Shaping a minibinder for a Persicobacter HPt domain

The target is an HPt domain-containing protein from Persicobacter: MIEKNTVRMIQPHSTITAPIQPNHFNIHLKLDRFCEEDLSLKKELTHLYRKSFIDFQMSFGNFLANKDYEAFRFLNHKLYSSFELLELHELKKTMSEAMEWFKDGNFDPAVQKELCQRVEKMCRQIIYELDQISQ

The starting design is an 80-residue helical minibinder: SKRKKVLEMIAQALEDNKDSGKSAEELLMDAAEELKEKLKDDKDMQQILFFLVFVLIVQVEKHGMTAKELKELVEEMIKQ

Predicted structure:
Amino acid sequence: MIEKNTVRMIQPHSTITAPIQPNHFNIHLKLDRFCEEDLSLKKELTHLYRKSFIDFQMSFGNFLANKDYEAFRFLNHKLYSSFELLELHELKKTMSEAMEWFKDGNFDPAVQKELCQRVEKMCRQIIYELDQISQ
Amino acid sequence: SKRKKVLEMIAQALEDNKDSGKSAEELLMDAAEELKEKLKDDKDMQQILFFLVFVLIVQVEKHGMTAKELKELVEEMIKQ
Repeated sequence: MIEKNTVRMIQPHSTITAPIQPNHFNIHLKLDRFCEEDLSLKKELTHLYRKSFIDFQMSFGNFLANKDYEAFRFLNHKLYSSFELLELHELKKTMSEAMEWFKDGNFDPAVQKELCQRVEKMCRQIIYELDQISQ
Repeated sequence: SKRKKVLEMIAQALEDNKDSGKSAEELLMDAAEELKEKLKDDKDMQQILFFLVFVLIVQVEKHGMTAKELKELVEEMIKQ
């Protein structure tokens, strides 16, 4: 009965390959700072951010796979405020690197793969932290 | 409150550009860039700005809001 989580660990590498750090991004602290004592607002924002980062993770991969610079640029601009509010410096840096990948025009597939893996890992960690707030 | 002050700044930015022909999302993004610069020396106000812009973008996308509807939402939020 204890081994049922083994299959799950094959898919999401963030839970398998790195030490578990339930508060790596400290999402709860950032939301607490802006929601103050309004628990209803915190619950709603947690839900909205979770959905937003799931959608972002999928969109980022699709836009790089399709070499869709205009859609990528719009995605980056749309989520700018979220990156700033949650102080997601690593993700901001990754977005800047993706911008350079588009602009140099070589579309190096090794760089694409590494950028997508980095975004996936960070989004899974962000979503995990949001899920812990929802409990 | 700082939240109300930032909402008022957002409302003013939206009003100043109401005749631009831009979408609600574009107006909100433009407002965020303008106000980020105006608030560069006040980290707390900047972070409140980023928070409110996120909430508003989500509402605009969720409901397919026009620029007019966005401005009305901001005005309602100012009233609480």

The site lies on the target's helices. It offers nonpolar side chains (F34, L41, L45, L48, F74, L85), hydroxyl groups (Y49, Y80, S81, S82), and ionizable residues (R33, E44, K51, H77, K78, E84). All structures and outcomes here are computed from models of the interface, not measured. Each variant is compared with the baseline, the best design up to that point. The first baseline is the starting design, which the model cannot place reliably on the target.

What do R3->Q, F50->Y and V58->N together do to binding? They leave predicted binding about the same. These replacements, one in the binder's first helix and two in its third, still yield no reliable pose, so the starting design stays.

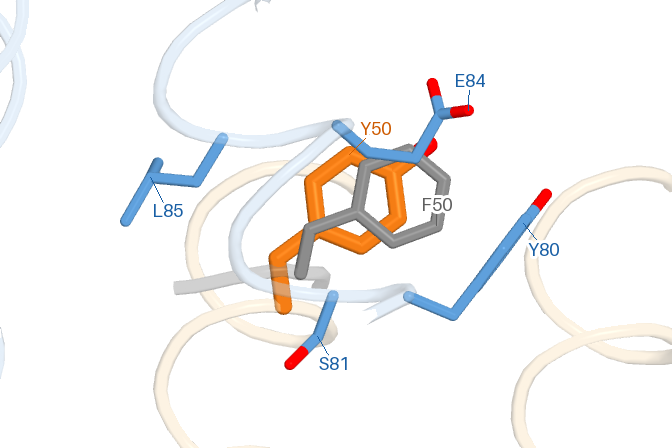
F50->Y beside target Y80, S81, E84 and L85, with the old side chain in gray, the new one in orange and target residues in blue. These views use one predicted model apiece and draw its polar contacts as dashes; the discussion ignores those that don't recur across predictions.

Is F54->R likely to hurt the interaction? Yes, the prediction is worse. A long, positive side chain takes the place of an aromatic ring in the third helix, but with neither design convincingly docked, there are no contacts to explain why.

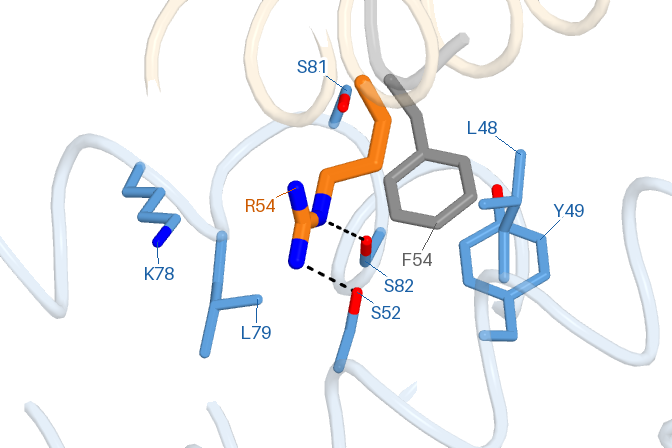
F54->R with nearby target residues, including Y49, K78, S81 and S82.

Is binding gained or reduced with R3->S? Neither; the prediction hardly moves. Removing this charge from the start of the first helix leaves the pose as uncertain as before.

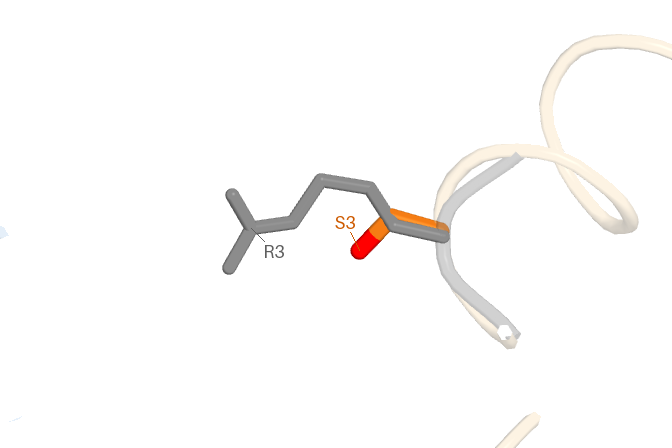
R3->S, with the old binder laid onto the new pose and no target residue close enough to draw.

Is binding impaired by F50->Y with F54->D? No, it is predicted to improve, and this pair becomes the baseline. A definite pose now appears. The binder's Y50 rests against target Y80, S81, E84 and L85, while D54 touches target Y49 and hydrogen bonds to Y49 and S81. A carboxylate is a natural partner for those hydroxyls, which phenylalanine cannot be. Y50 brought no gain in its earlier company, hinting at D54, but neither replacement is tested alone.

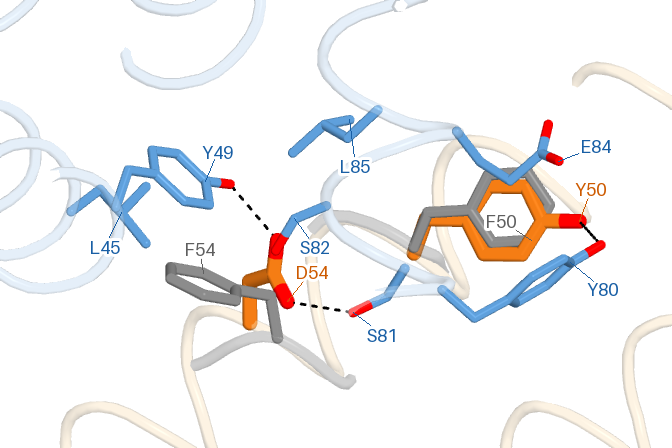
F54->D and F50->Y among target Y49, Y80, S81, S82, E84 and L85.

What does I57->S do? It leaves modelled binding essentially unchanged and is not kept. The binder's I57, in the third helix, leans on target L48, and serine makes no lasting contact. That bit of nonpolar packing seems dispensable.

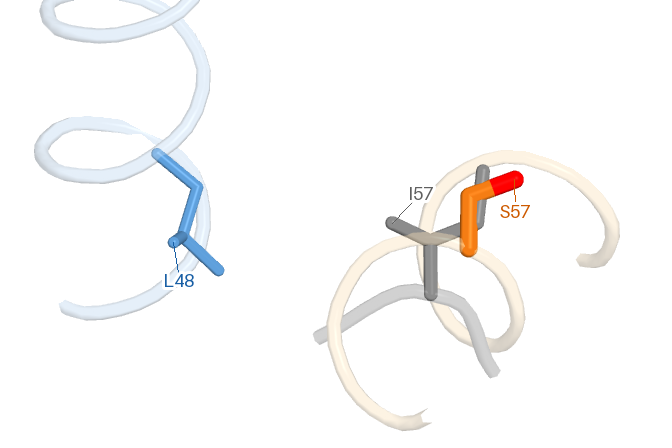
I57->S next to target L48.

Would D54->Q hurt the interaction? Yes, it likely does. The aspartate's hydrogen bonds to target Y49 and S81 give way to a pose the model no longer trusts. Glutamine can also hydrogen bond, but it is longer and neutral, so the site probably depends on aspartate's reach, its charge, or both.

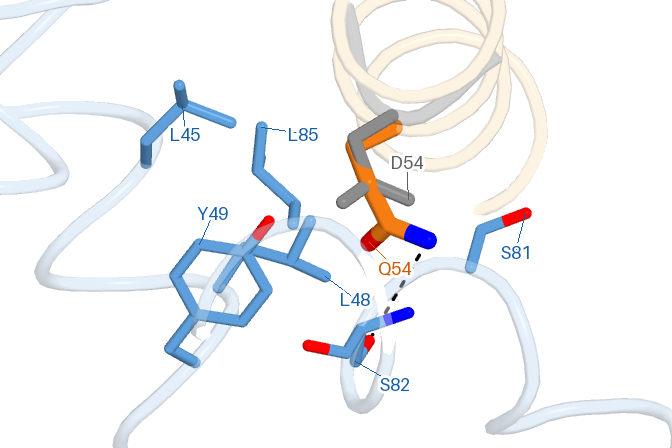
D54->Q facing target Y49, S81 and S82, with L45, L48 and L85 nearby.

Is binding gained or reduced with M29->Y? Gained, by prediction, and Y29 joins the baseline. In the binder's second helix, both methionine and tyrosine lie against target H77 and K78. With the partners unchanged, the likely benefit is a broad, rigid ring that covers them better than a flexible chain does. The gain comes even though binder Q47 loses touch with target F34.

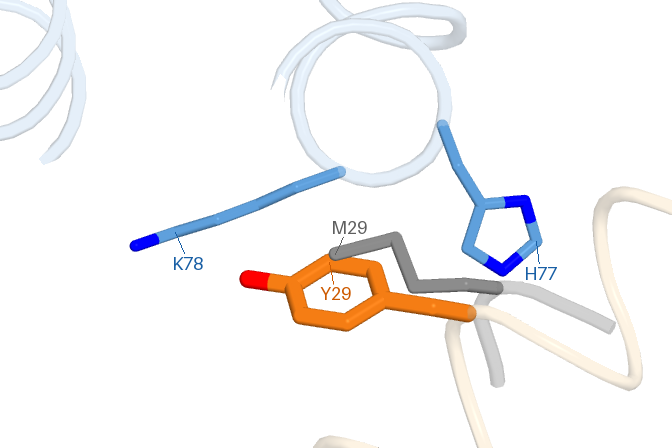
M29->Y against target H77 and K78.

Does E33->Y impair binding? Not at all; predicted binding improves greatly, and the replacement is carried forward. One turn along from Y29, the binder's E33 touches target H77 and hydrogen bonds to it. Tyrosine gives up that bond but packs against both H77 and Y80, suggesting that these target rings are better served by another ring. Binder E26 also reaches target F74, and D54 reaches target L85.

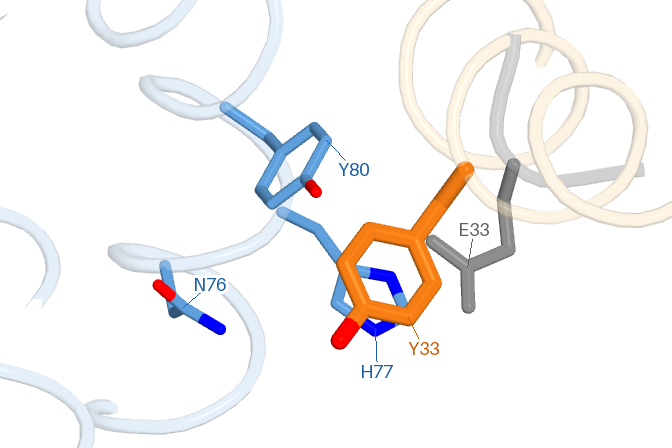
E33->Y near target N76, H77 and Y80.

What happens with M45->S and L56->G? Predicted binding stays about level, and the baseline stands. Neither of these third-helix positions holds onto the target before or after. Binder E26 slips off target F74 at no apparent cost.

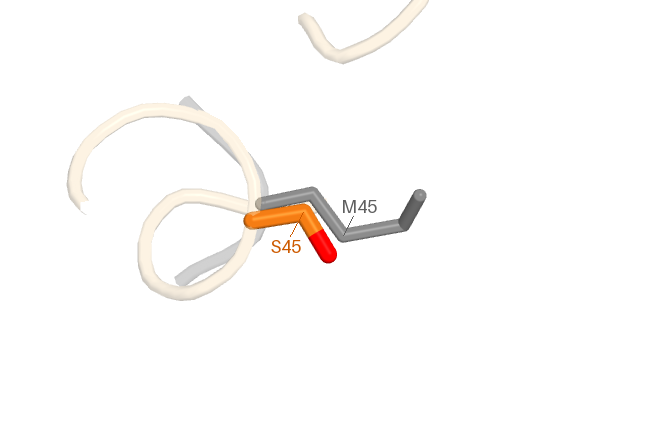
M45->S, with no target residue within drawing range.

Are A13->F, K43->E and M65->L likely to hurt? No, together they are expected to help, and all three enter the baseline. They sit in the binder's first helix, third helix and a loop, and none has a stable target contact in either form. Elsewhere, binder Q47 regains target F34, F51 reaches target L45, and D54 adds a hydrogen bond to target S82, while the E26 contact with F74 and the D54 contact with L85 fade. The effect is presumably indirect, perhaps a shift in how the helices sit, and no single replacement can claim it.

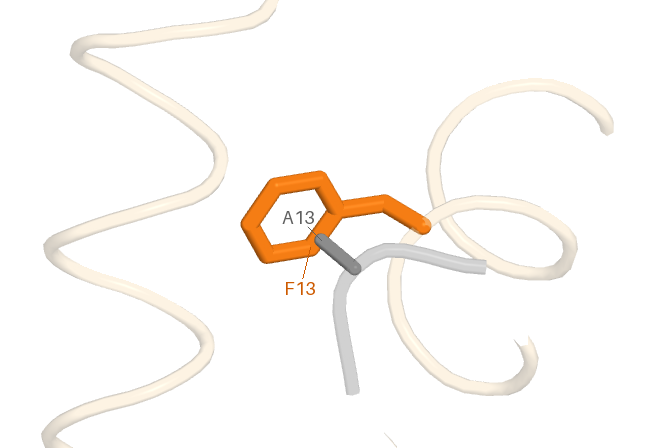
A13->F, with no target residue near enough to show.

Is binding gained or reduced with Y29->I, D54->F and V58->A? Sharply reduced in the model. The binder's Y29 by now lies on target F74 and K78; isoleucine keeps both and adds H77. F54 packs among target L45, L48, Y49 and S52, but cannot make aspartate's hydrogen bonds to Y49, S81 and S82. A58 keeps target L48 and loses E44. Other contacts reshuffle too, with new salt bridges to target K78 failing to compensate. The lost hydrogen bonds are a plausible cause, though the three effects cannot be separated.

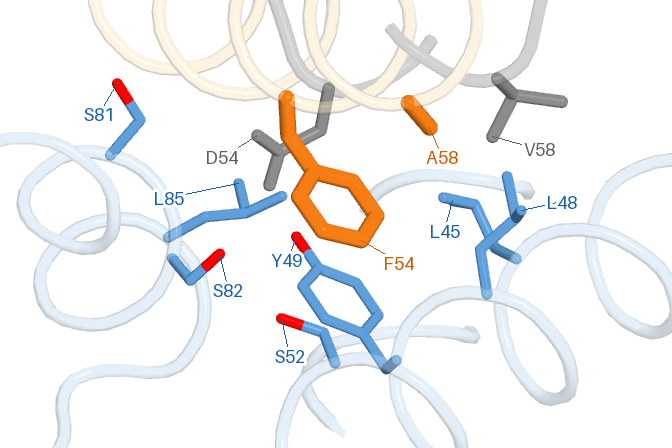
D54->F and V58->A with target residues including L45, L48, Y49, S52, S81 and S82.

Is binding impaired by Y29->F with K36->Y? Yes, the predicted loss is large. Binder F29 keeps target F74 and K78. Further along the second helix, K36 lies against target Y80, whereas tyrosine only grazes it, and D54 loses its bond to target S82. The contacts cast more suspicion on position 36, but this pair alone cannot settle it.

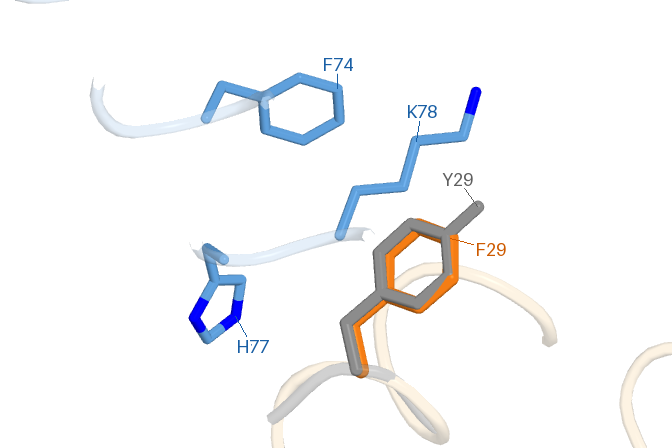
Y29->F beside target F74, H77 and K78.

What do V53->L, D54->T and E61->Y do? They severely weaken predicted binding, and no dependable pose remains. In the baseline's third helix, V53 touches target S81, D54 bonds to the target's hydroxyls, and E61 forms a salt bridge with target K51. The variant enlarges the first and strips the charge from the other two, and any of these could contribute.

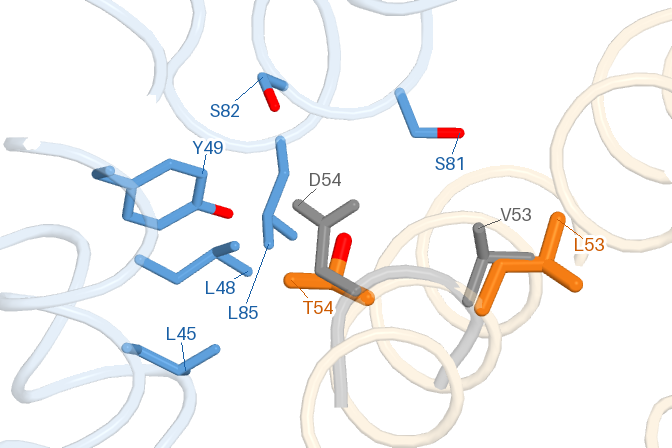
D54->T and V53->L near target L45, L48, Y49, S81, S82 and L85.

Is Y33->F with F51->M likely to hurt? Yes, badly, according to the model. Binder F33 still packs against target H77 and Y80. The binder's F51, in the third helix, fills a nonpolar patch formed by target F34, L41, L45 and L85, and methionine reaches only F34 and L85. Poorer filling is a reasonable explanation, although the missing hydroxyl at 33 may also matter.

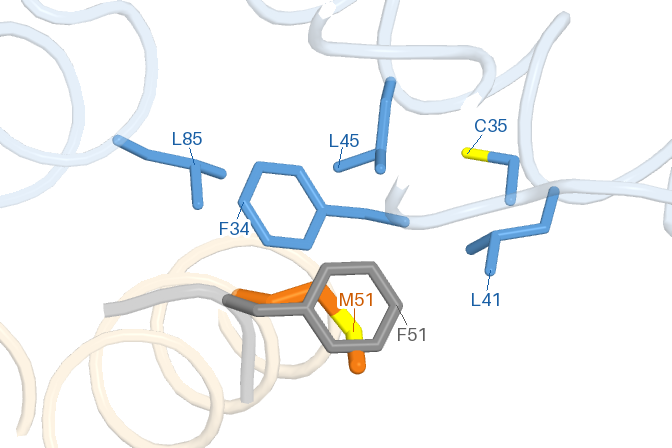
F51->M among target F34, C35, L41, L45 and L85.

Is binding gained or reduced with Y29->F alone? Neither; the prediction is about the same, and tyrosine stays. Both rings cover target F74 and K78, so the hydroxyl seems unimportant. This points to K36->Y, alone or in combination, as the source of that earlier pair's loss.

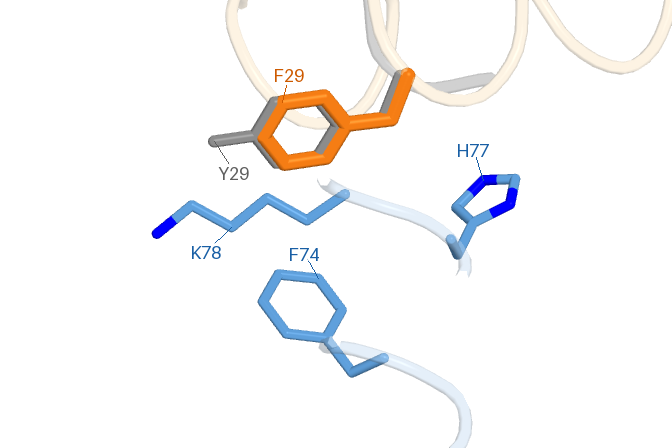
Y29->F on its own, with target F74, H77 and K78.

Does Y29->H impair binding? Yes, modelled binding falls steeply. Histidine still touches target K78 and hydrogen bonds to its backbone, but lets go of F74. Binder Q47, F51 and V53 also lose target F34, L45 and S81, respectively. A smaller, more polar ring apparently cannot keep the binder seated as tyrosine or phenylalanine does.

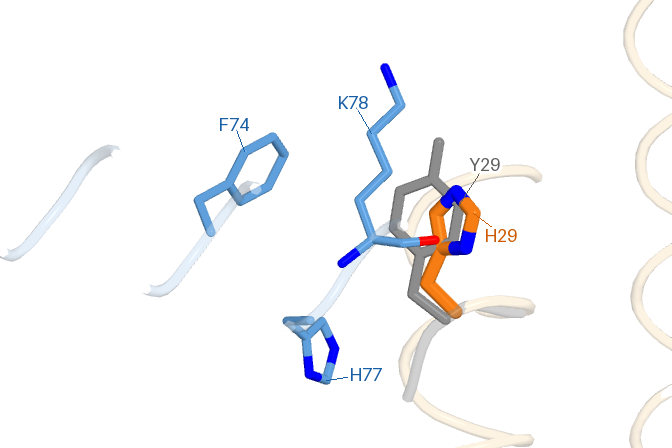
Y29->H alongside target F74, H77 and K78.

What does D30->E do? It lowers predicted binding. The binder's D30, in the second helix, hydrogen bonds to target H77, while glutamate finds no steady partner. The same Q47, F51 and V53 contacts disappear again. The charge is identical, so the extra methylene probably puts the carboxylate out of position.

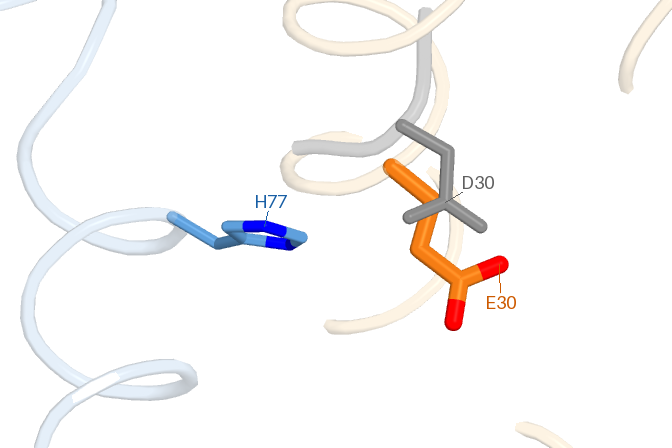
D30->E next to target H77.

Would F51->H hurt the interaction? Yes, the model expects a large loss. Histidine touches target F34 and hydrogen bonds to its backbone, but abandons L41, L45 and L85. Binder Y29 gains a backbone hydrogen bond to target H77 yet loses F74, and Q47 and V53 lose their packing on target F34 and S81. A polar ring seems a poor match for this leucine-lined patch.

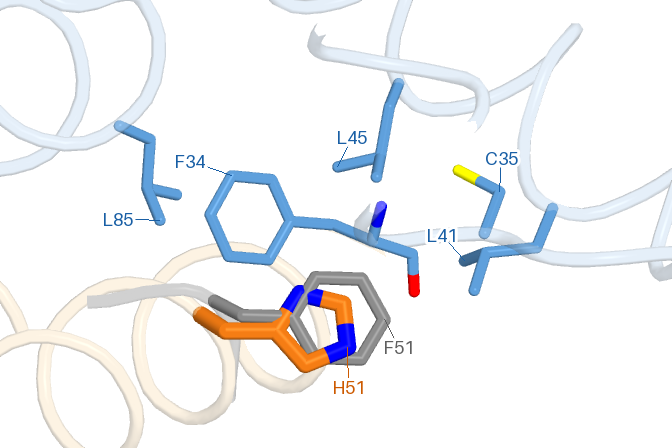
F51->H at target F34, C35, L41, L45 and L85.

Is binding gained or reduced with Y29->I, K36->T and D54->E? Much reduced, by prediction. Binder I29 trades target F74 for H77 while keeping K78, and T36 only brushes target Y80. E54 retains the hydrogen bonds to target Y49, S81 and S82 and even adds packing, while binder Y50 gains a hydrogen bond to target Y80. However, F51 loses target L45 and V53 loses S81. The blame cannot be divided, but preserving the bonds at 54 is evidently not enough.

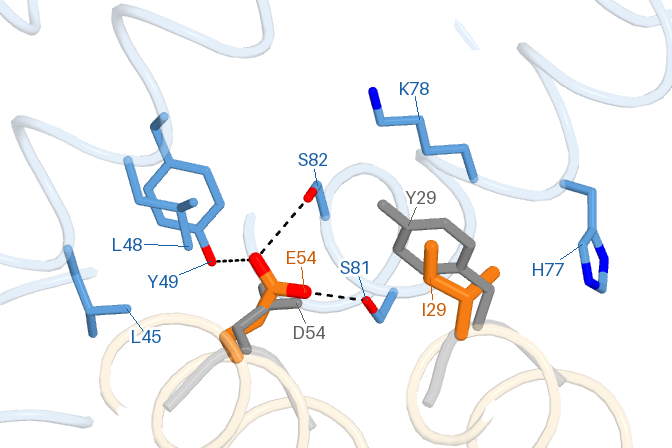
D54->E and Y29->I with target residues including Y49, H77, K78, S81 and S82.

The best design overall carries A13->F, M29->Y, E33->Y, K43->E, F50->Y, F54->D and M65->L. It has a confidently modelled interface and is predicted to bind far better than the start: SKRKKVLEMIAQFLEDNKDSGKSAEELLYDAAYELKEKLKDDEDMQQILYFLVDVLIVQVEKHGLTAKELKELVEEMIKQ

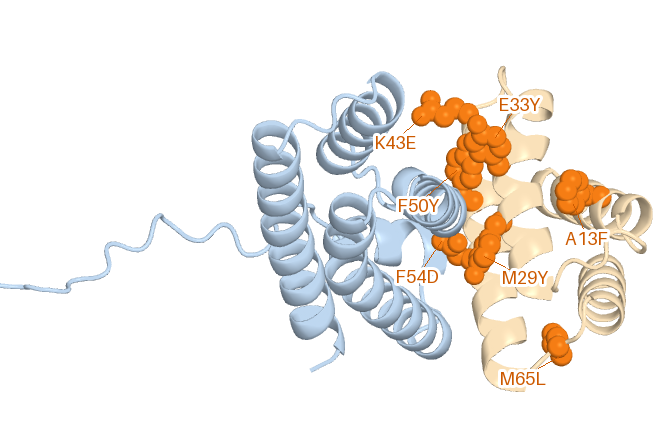
The final complex, with the target in pale blue, the binder in pale orange and side chains that differ from the start as orange spheres.

The predictions favor a binder that meets this target with its second and third helices. On the second, they favor tyrosine or phenylalanine at 29 over target F74 and K78, a short aspartate at 30 for target H77, and tyrosine at 33 against target H77 and Y80. Lysine at 36, also on target Y80, is worth keeping, though its replacements come only in combinations.

On the third helix, they favor aspartate at 54 facing the target's Y49, S81 and S82 hydroxyls, phenylalanine at 51 in the target's F34, L41, L45 and L85 patch, and tyrosine at 50 near target Y80 and E84. Binder E61 and K62 add salt bridges to target K51 and E44, whose value is not tested separately, while position 57 tolerates serine.

The predictions argue against histidine at 29 or 51, glutamate at 30 or 33, and glutamine at 54. More generally, they discourage trading a well-packed ring for a new hydrogen bond, or assuming that a longer side chain with the same charge will do the same job.